The target is a Sel1 repeat family protein from Alphaproteobacteria, possibly a single domain of it. Its site lies mostly on the C-terminal helices, where nonpolar side chains are bordered by charged ones.

Target sequence: MSDNYDEGKAAYDARDYETAFTILKPLAEQGHAEAQYNLGIMYEFGQGIEQDSKEAAKWFYMAAEQGFVKAQYNLGAMYGNGEGVEKDSKEAAQWILMAAEQRHTDAQYKLGLIYGLCEDL

The starting design, an 88-residue helical minibinder: SEASKERNRRAKKRLKRIIEELVIKPELVDKKQLLNIIQTMQILFDDPESPERSKEKIKELKEYVKSQEEISLEQIKEVLKQLVEIFN

Structure prediction before any mutation:
């Protein structure tokens, strides 16, 4: 199957959200983590579709389960403030700490993630 | 759920590593940040797998830090070391 994620991303970056949604939604349904993340963003901000935080959280959750770090951050924040999901401090802590990724290994960055989490707790 | 329990175990391992790094560089942590770390531990250790003595120690350290109007670098380092011990 041809992976047309790049086409969907290019449409999104060009603010052609209708085209982006048409391309990205089937990829997200097939389990493409970055497409799932992008769909979550589109639902969170109402880009080409009606804004829906509950739907955004569902797409972020699917990407987060696959280890997609940006989705883990977003999902953790949503649990921390109760956006799209019922507020849940344990879920928030778990997802934020899973998202504490080796790409930013310095302790100050990691501490910043924990600090942001606790403001919502 | 089993997925939530597994995430909790991984989160604890990640937090332990973060605290271990901070033991080496305690100057990165002030009182507010230290309390945030302890609160996060309290949340993660609120589970059936954690011994009661661990939960009590976390509470003890939280109250100790809260009671300090000002906290020295040496006190921060000592609290962090005791937090690391809770994971063992």
């Amino acid at each position: 199957m041809s992976d047309n994620y790049d086409e969907g991303k290019a449409a999104y970056d060009a603010r052609d959200y209708e085209t982006a949604f048409t391309i990205l939604k089937p990829l997200a349904e097939q389990g493409h983590a970055e497409a799932q993340y992008n769909l979550g963003i589109m639902y969170e901000f109402g880009q080409g579709i009606e804004q829906d935080s509950k739907e955004a959280a569902k797409w972020f959750y699917m990407a987060a389960e696959q280890g997609f770090v940006k989705a883990q951050y977003n999902l953790g924040a949503m649990y921390g403030n109760g956006e799209g999901v019922e507020k849940d401090s344990k879920e928030a802590a778990q997802w934020i700490l899973m998202a504490a990724e080796q790409r930013h290994t310095d302790a100050q960055y990691k501490l910043g993630l924990i600090y942001g989490l606790c403001e919502d707790l | 759920s089993e997925a939530s329990k597994e995430r909790n175990r991984r989160a604890k391992k990640r937090l332990k590593r973060i605290i271990e790094e901070l033991v080496i560089k305690p100057e990165l942590v002030d009182k507010k940040q230290l309390l945030n770390i302890i609160q996060t531990m309290q949340i993660l250790f609120d589970d059936p797998e954690s011994p009661e003595r661990s939960k009590e120690k976390i509470k003890e350290l939280k109250e100790y830090v809260k009671s300090q109007e000002e906290i020295s670098l040496e006190q921060i380092k000592e609290v962090l070391k005791q937090l690391v011990e809770i994971f063992n």

Binder helix 1 ran past target E91, Q94, L97 and K110, while helix 2 met target K90, L111, Y115 and C118. Nothing was measured at the bench: all structures and outcomes here are computed predictions. Each trial mutated the parent sequence, meaning the best binder up to that point, and was compared with it.

Trial 1 was L28->E + I37->R. Binder L28, in a loop, had grazed target A107, Q108 and L111, and I37 on helix 2 had rested on target L111. The edited binder was predicted to bind far less strongly. No reliable pose emerged. Charges probably suited this leucine surface poorly, though the effects of the two mutations could not be separated.

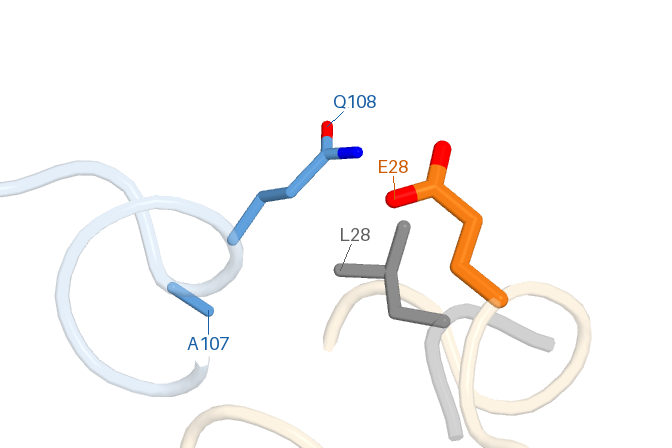
L28->E overlaid on the parent's pose near target A107 and Q108, with the old side chain gray, the new one orange and target residues blue. Dashes in these pictures mark polar contacts in a single prediction; the text follows the consensus of the predictions, so the two can differ.

Trial 2, T40->V, changed a helix 2 threonine in light contact with target A93, L97, I114, L117 and C118. The computed outcome was strongly positive for binding, and the mutation was carried forward. Valine brushed the same residues. It replaces a hydroxyl with a methyl at nearly the same size, which likely avoided burying a polar group in a nonpolar hollow.

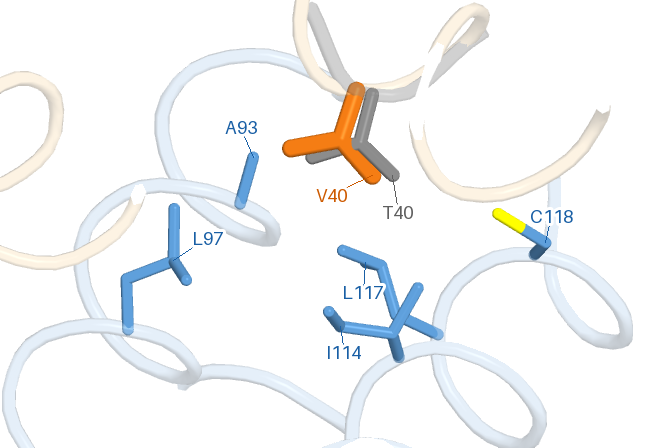
T40->V among target A93, L97, I114, L117 and C118.

Trial 3, E78->K, reversed a charge on helix 4, where the glutamate had no lasting contact with the target. Prediction placed it about level with the parent sequence, which was retained. Binder R14 gained a salt bridge to target E101, but the lysine itself stayed clear of the interface, probably explaining the lack of effect.

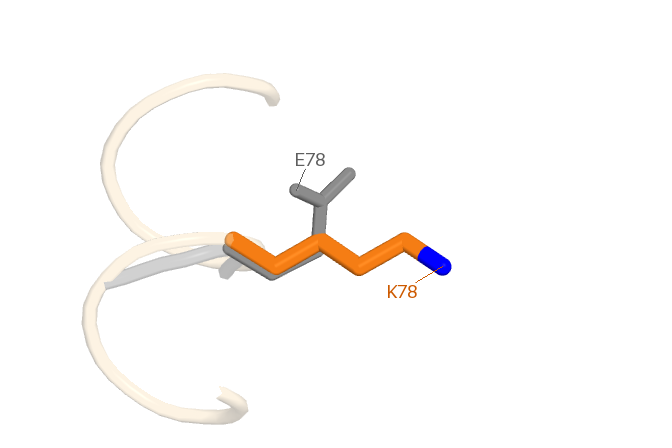
E78->K, with no target residue near enough to draw.

Trial 4, L15->I, altered a helix 1 leucine lying against target L97. The target was expected to find this variant a looser partner, and it was dropped. Isoleucine still met L97, so the contacts did not explain the loss. Its branching near the backbone may have suited the helix less well.

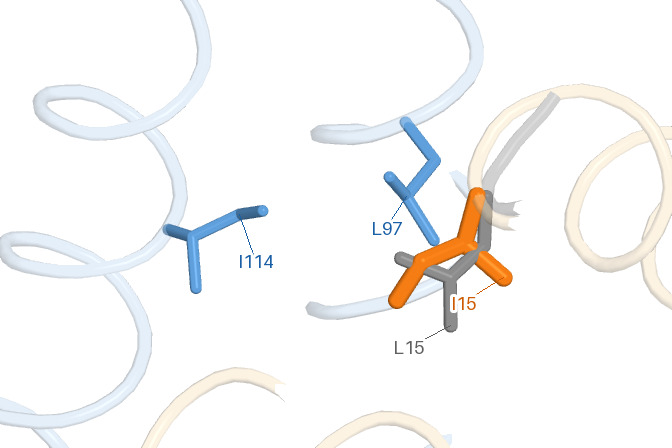
L15->I beside target L97 and I114.

Trial 5 was S4->R + I24->K, both on helix 1. Binder S4 had only skimmed target E91 and Q94, and I24 had no consistent target contact. With these mutations the binder was predicted to bind more strongly, and both were kept. Binder R4 formed salt bridges with target D88 and E91, while K24 did not engage the target. Some packing on target L97 and M98 was rearranged or lost. Pairing with the acidic patch was a plausible cause of the gain, but neither mutation was tested alone.

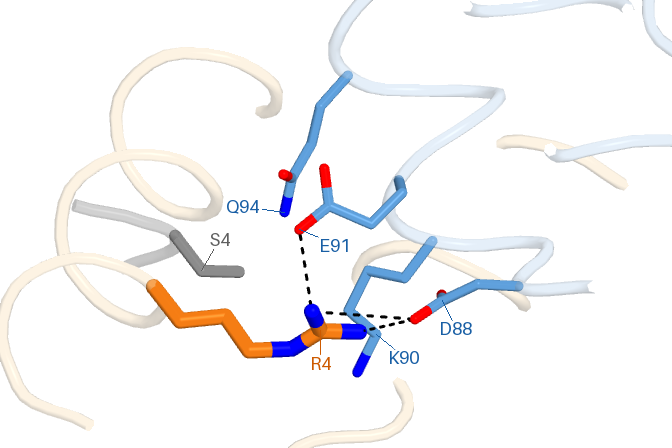
S4->R with target D88, K90, E91 and Q94.

Trial 6, N8->L, replaced a helix 1 asparagine that hydrogen-bonded to target Q94. Against the parent sequence, the computed result was strongly negative for binding. Leucine leaned on Q94 but could not form that bond. Although nonpolar contacts with target L97 and M98 returned elsewhere, they apparently did not make up for depriving the glutamine of a polar partner.

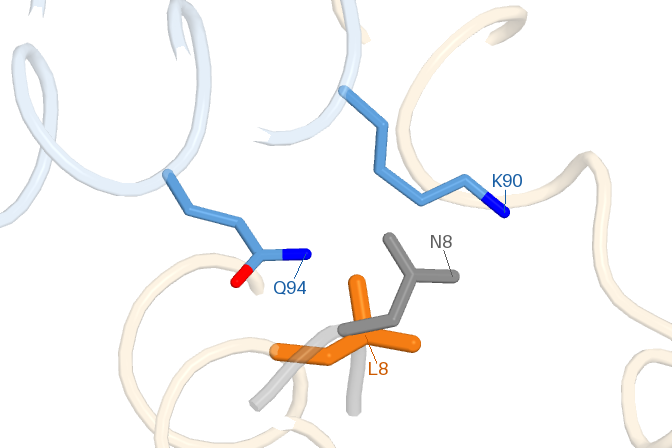
N8->L next to target K90 and Q94.

Trial 7, N36->V, changed a helix 2 asparagine that sat against target C118. Modelling put the variant far below the parent sequence. Valine reached target I114 and Y115 as well as C118, but the salt bridges from binder R4 to target E91 and from binder K32 to target E119 disappeared. The branched side chain may have shifted the binder at the expense of these charge pairs.

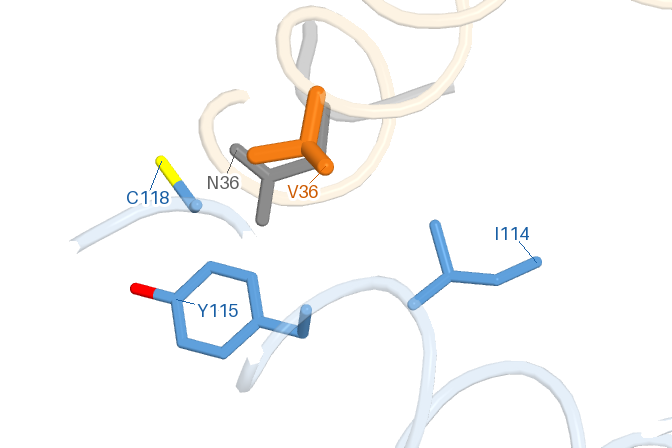
N36->V facing target I114, Y115 and C118.

Trial 8, E21->M, exchanged a helix 1 glutamate that formed a salt bridge with target K110. The resulting binder was predicted to be a much looser partner. Methionine settled against target A107, and this small nonpolar contact was probably a poor substitute for a negative charge near the lysine.

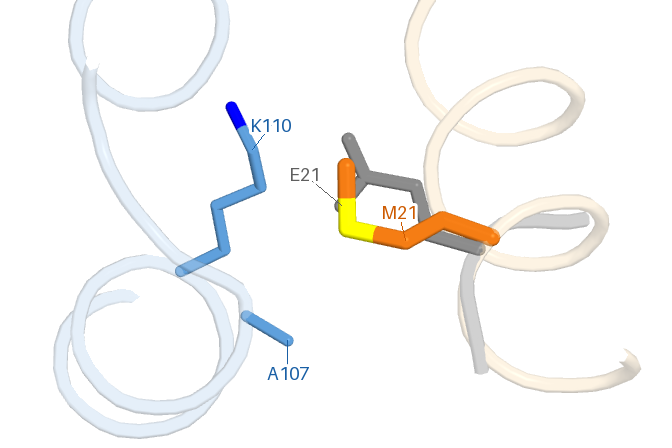
E21->M near target A107 and K110.

Trial 9, I43->D, replaced a helix 2 isoleucine nestled against target S89 and K90. This binder was expected to bind far less strongly, and it could not be placed on the target with confidence. An acid beside a lysine can look attractive, but the isoleucine likely supplied nonpolar packing that a short, charged aspartate could not.

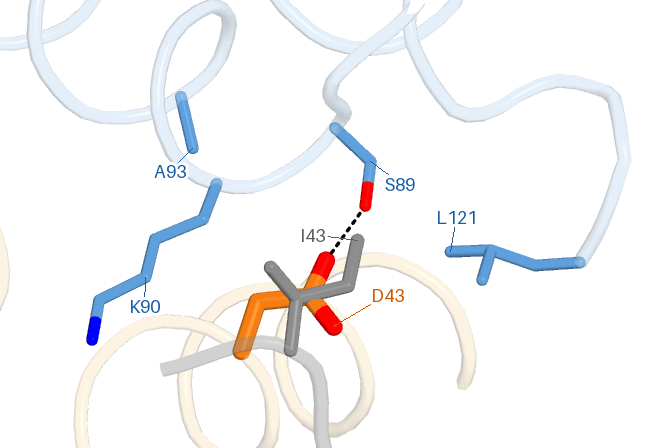
I43->D with target S89, K90, A93 and L121.

Trial 10 was R17->K + D47->Y. Binder R17 on helix 1 had lain against target E101 in a salt bridge, and loop residue D47 had just reached target K90. The computed effect on binding was strongly negative, with no dependable pose. Shortening the basic side chain or removing the acid near K90 could each have weakened charge pairing, and the trial did not distinguish them.

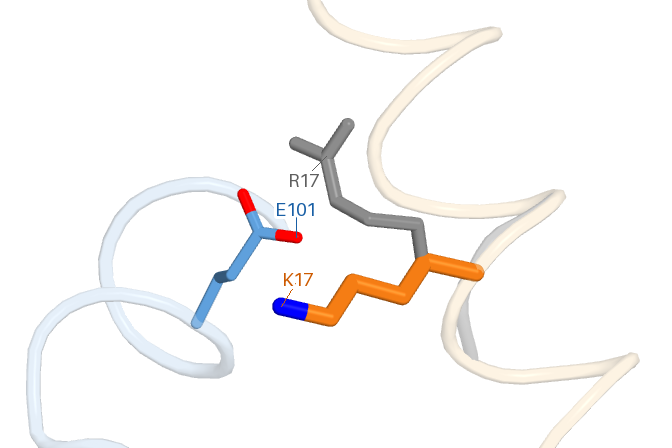
R17->K superimposed on the parent's pose beside target E101.

Trial 11, Q39->A, shortened a helix 2 glutamine that rested on target C118. The prediction fell below the parent sequence. Alanine made only glancing contact with C118, suggesting that the longer side chain had provided useful coverage of this part of the site.

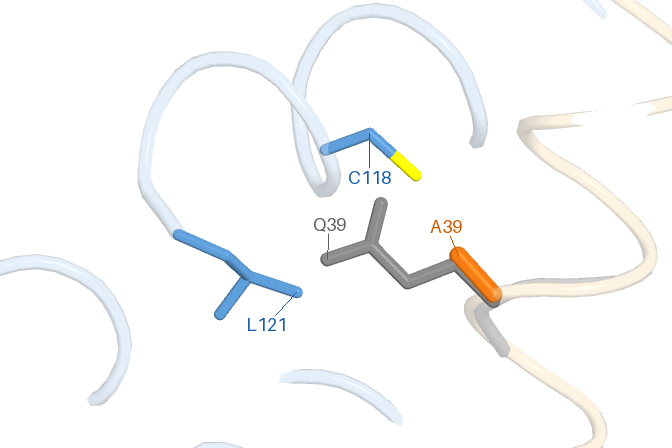
Q39->A near target C118 and L121.

Trial 12, V40->F, changed the valine that lightly touched target A93, L97, I114, L117 and C118. In the model, the target found this a much looser partner. Phenylalanine pressed against all of these and target L121, while binder K32 lost its salt bridge to target E119 and binder Q33 left target L111. The ring was probably too large for the hollow and displaced helix 2.

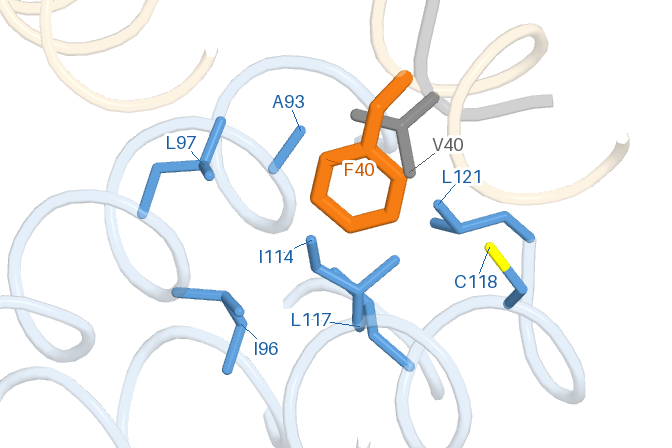
V40->F among target A93, L97, I114, L117, C118 and L121.

Trial 13 was R4->I + R14->K, on helix 1. Binder R4 had paired with target D88 and E91, while R14 had lain along target L97, M98 and E101, forming a salt bridge with the last. Predicted binding was far weaker, and no trustworthy pose was obtained. Isoleucine cannot form salt bridges, which offered one explanation, but the lysine may also have contributed.

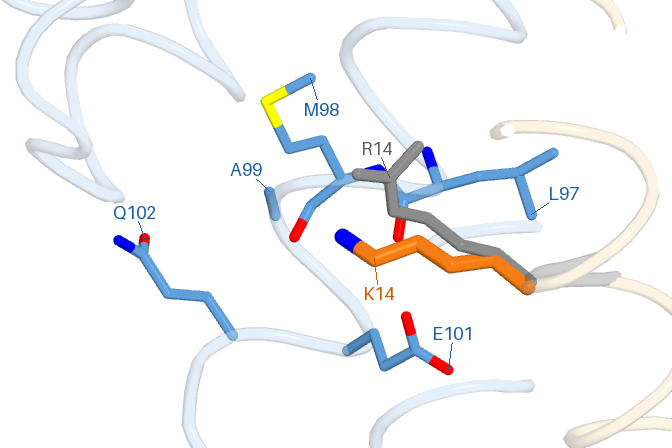
R14->K laid onto the parent's pose near target L97, M98 and E101.

Trial 14, R14->E, reversed the charge of the arginine that contacted target L97 and M98 and paired with target E101. The computed outcome was positive for binding, and the variant became the parent sequence. Binder E14 packed against target L97, A100 and E101 and formed a salt bridge with target K110, which binder E21 gave up. Target E101 now paired with binder R10 and no longer with binder R17. With both charges within reach of position 14, the reversal seems to have allowed a better arrangement of partners.

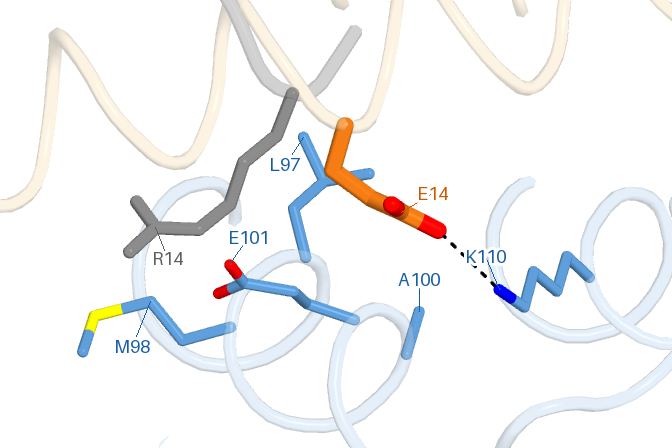
R14->E with target L97, M98, A100, E101 and K110.

Trial 15, R7->T, replaced a helix 1 arginine that formed a salt bridge with target E91, hydrogen-bonded to target Q94 and stretched across target Q94, W95 and M98. The prediction placed it far below the parent sequence and left its pose uncertain. Threonine, short and uncharged, presumably could reproduce neither the polar contacts nor the packing.

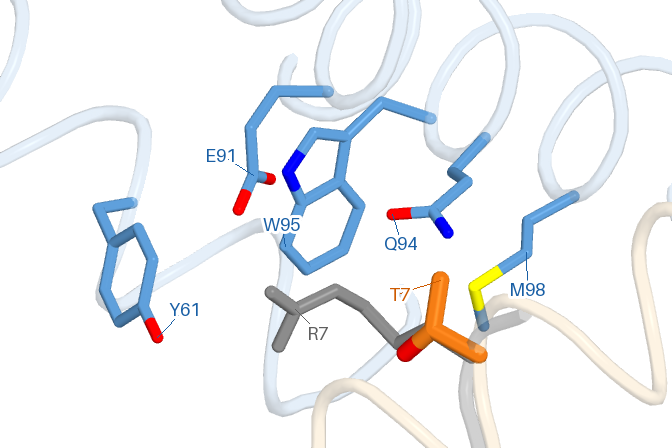
R7->T near target E91, Q94, W95 and M98.

Trial 16, R10->Y, changed the helix 1 arginine now paired with target E101. The variant was modelled as a much looser partner. Tyrosine lay against target M98 and E101 and hydrogen-bonded to the latter, while binder E14 lost contact with target A100 and binder E21 lost its hydrogen bond to the backbone of target A107. A neutral ring apparently could not stand in for the flexible, charged arginine.

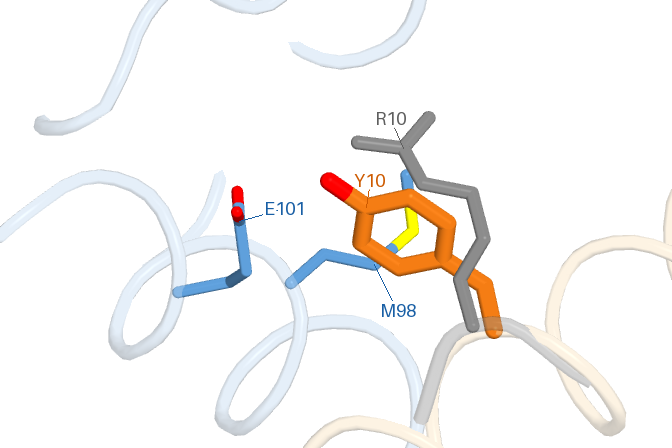
R10->Y beside target M98 and E101.

Trial 17, R10->H, put histidine in place of the same salt-bridging arginine. This binder was predicted to bind less strongly. Histidine scarcely reached target M98 and E101, and although binder R17 resumed its pairing with E101, binder L28 lost contact with target Q108. As with tyrosine, the result suggested that position 10 benefited from a long, positive side chain.

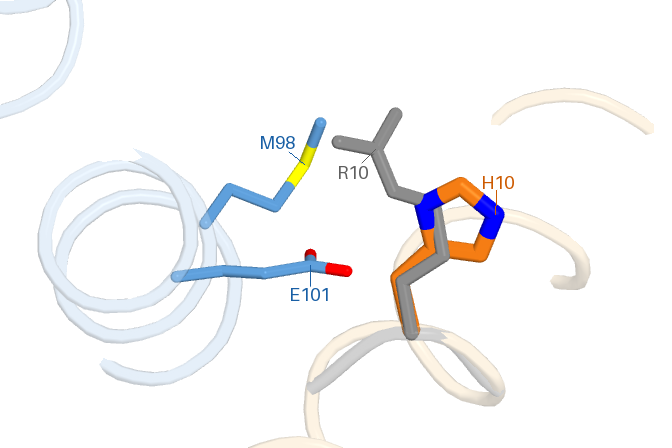
R10->H beside target M98 and E101.

Trial 18, Q33->K, altered a helix 2 glutamine resting on target L111. The computed outcome was about flat for binding, and the parent sequence was retained. Lysine made the same contact, probably because both residues can offer their methylene groups to the leucine while their polar tips stay in water.

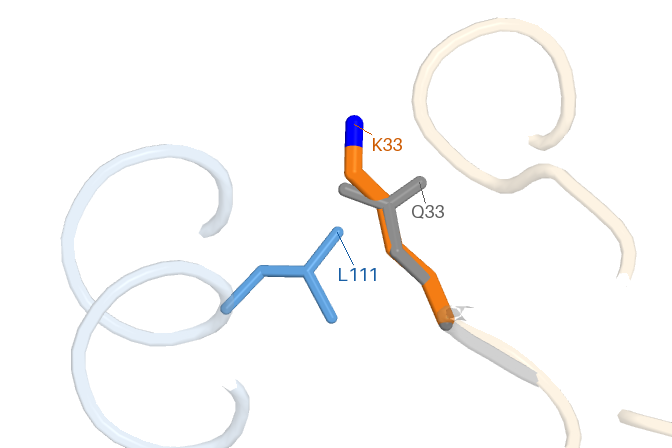
Q33->K against target L111.

The best design overall came from trial 14. It carried S4->R + R14->E + I24->K + T40->V and was predicted to bind far better than the starting design.

Final sequence: SEARKERNRRAKKELKRIIEELVKKPELVDKKQLLNIIQVMQILFDDPESPERSKEKIKELKEYVKSQEEISLEQIKEVLKQLVEIFN

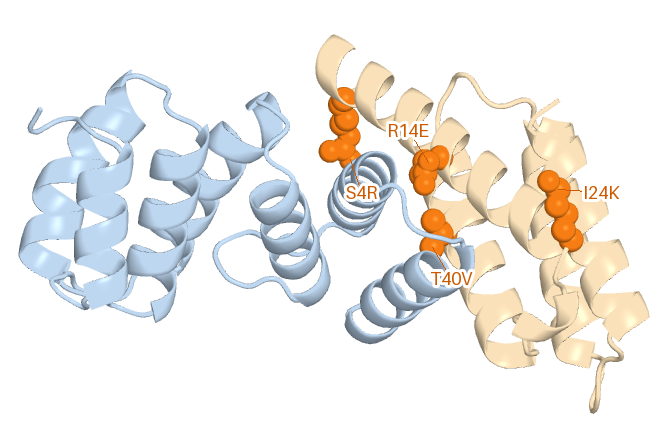
The final complex, with the target pale blue, the binder pale orange and side chains that differ from the start as orange spheres.

The predictions favored a closely fitted nonpolar center. Binder position 40 did best with a small hydrophobic side chain facing target A93, L97, I114, L117 and C118, with valine far ahead of both threonine and phenylalanine. Around it, the preferred binder residues were leucine at 15, asparagine at 36, glutamine at 39 and isoleucine at 43. Position 33 accepted lysine, as did position 78 away from the interface.

Along helix 1, the predictions favored matched polar partners: arginines at 7 and 10 for target E91 and E101, asparagine at 8 for target Q94, and glutamates at 14 and 21 near target K110 and A107. Arginine at 4, facing target D88 and E91, fitted this pattern, though it was only tested alongside other mutations. The changes to avoid were shortening binder R7 or Q39, placing charges at nonpolar contacts (position 43, or 28 and 37 together), and trading hydrogen bonds or salt bridges for extra hydrophobic contact.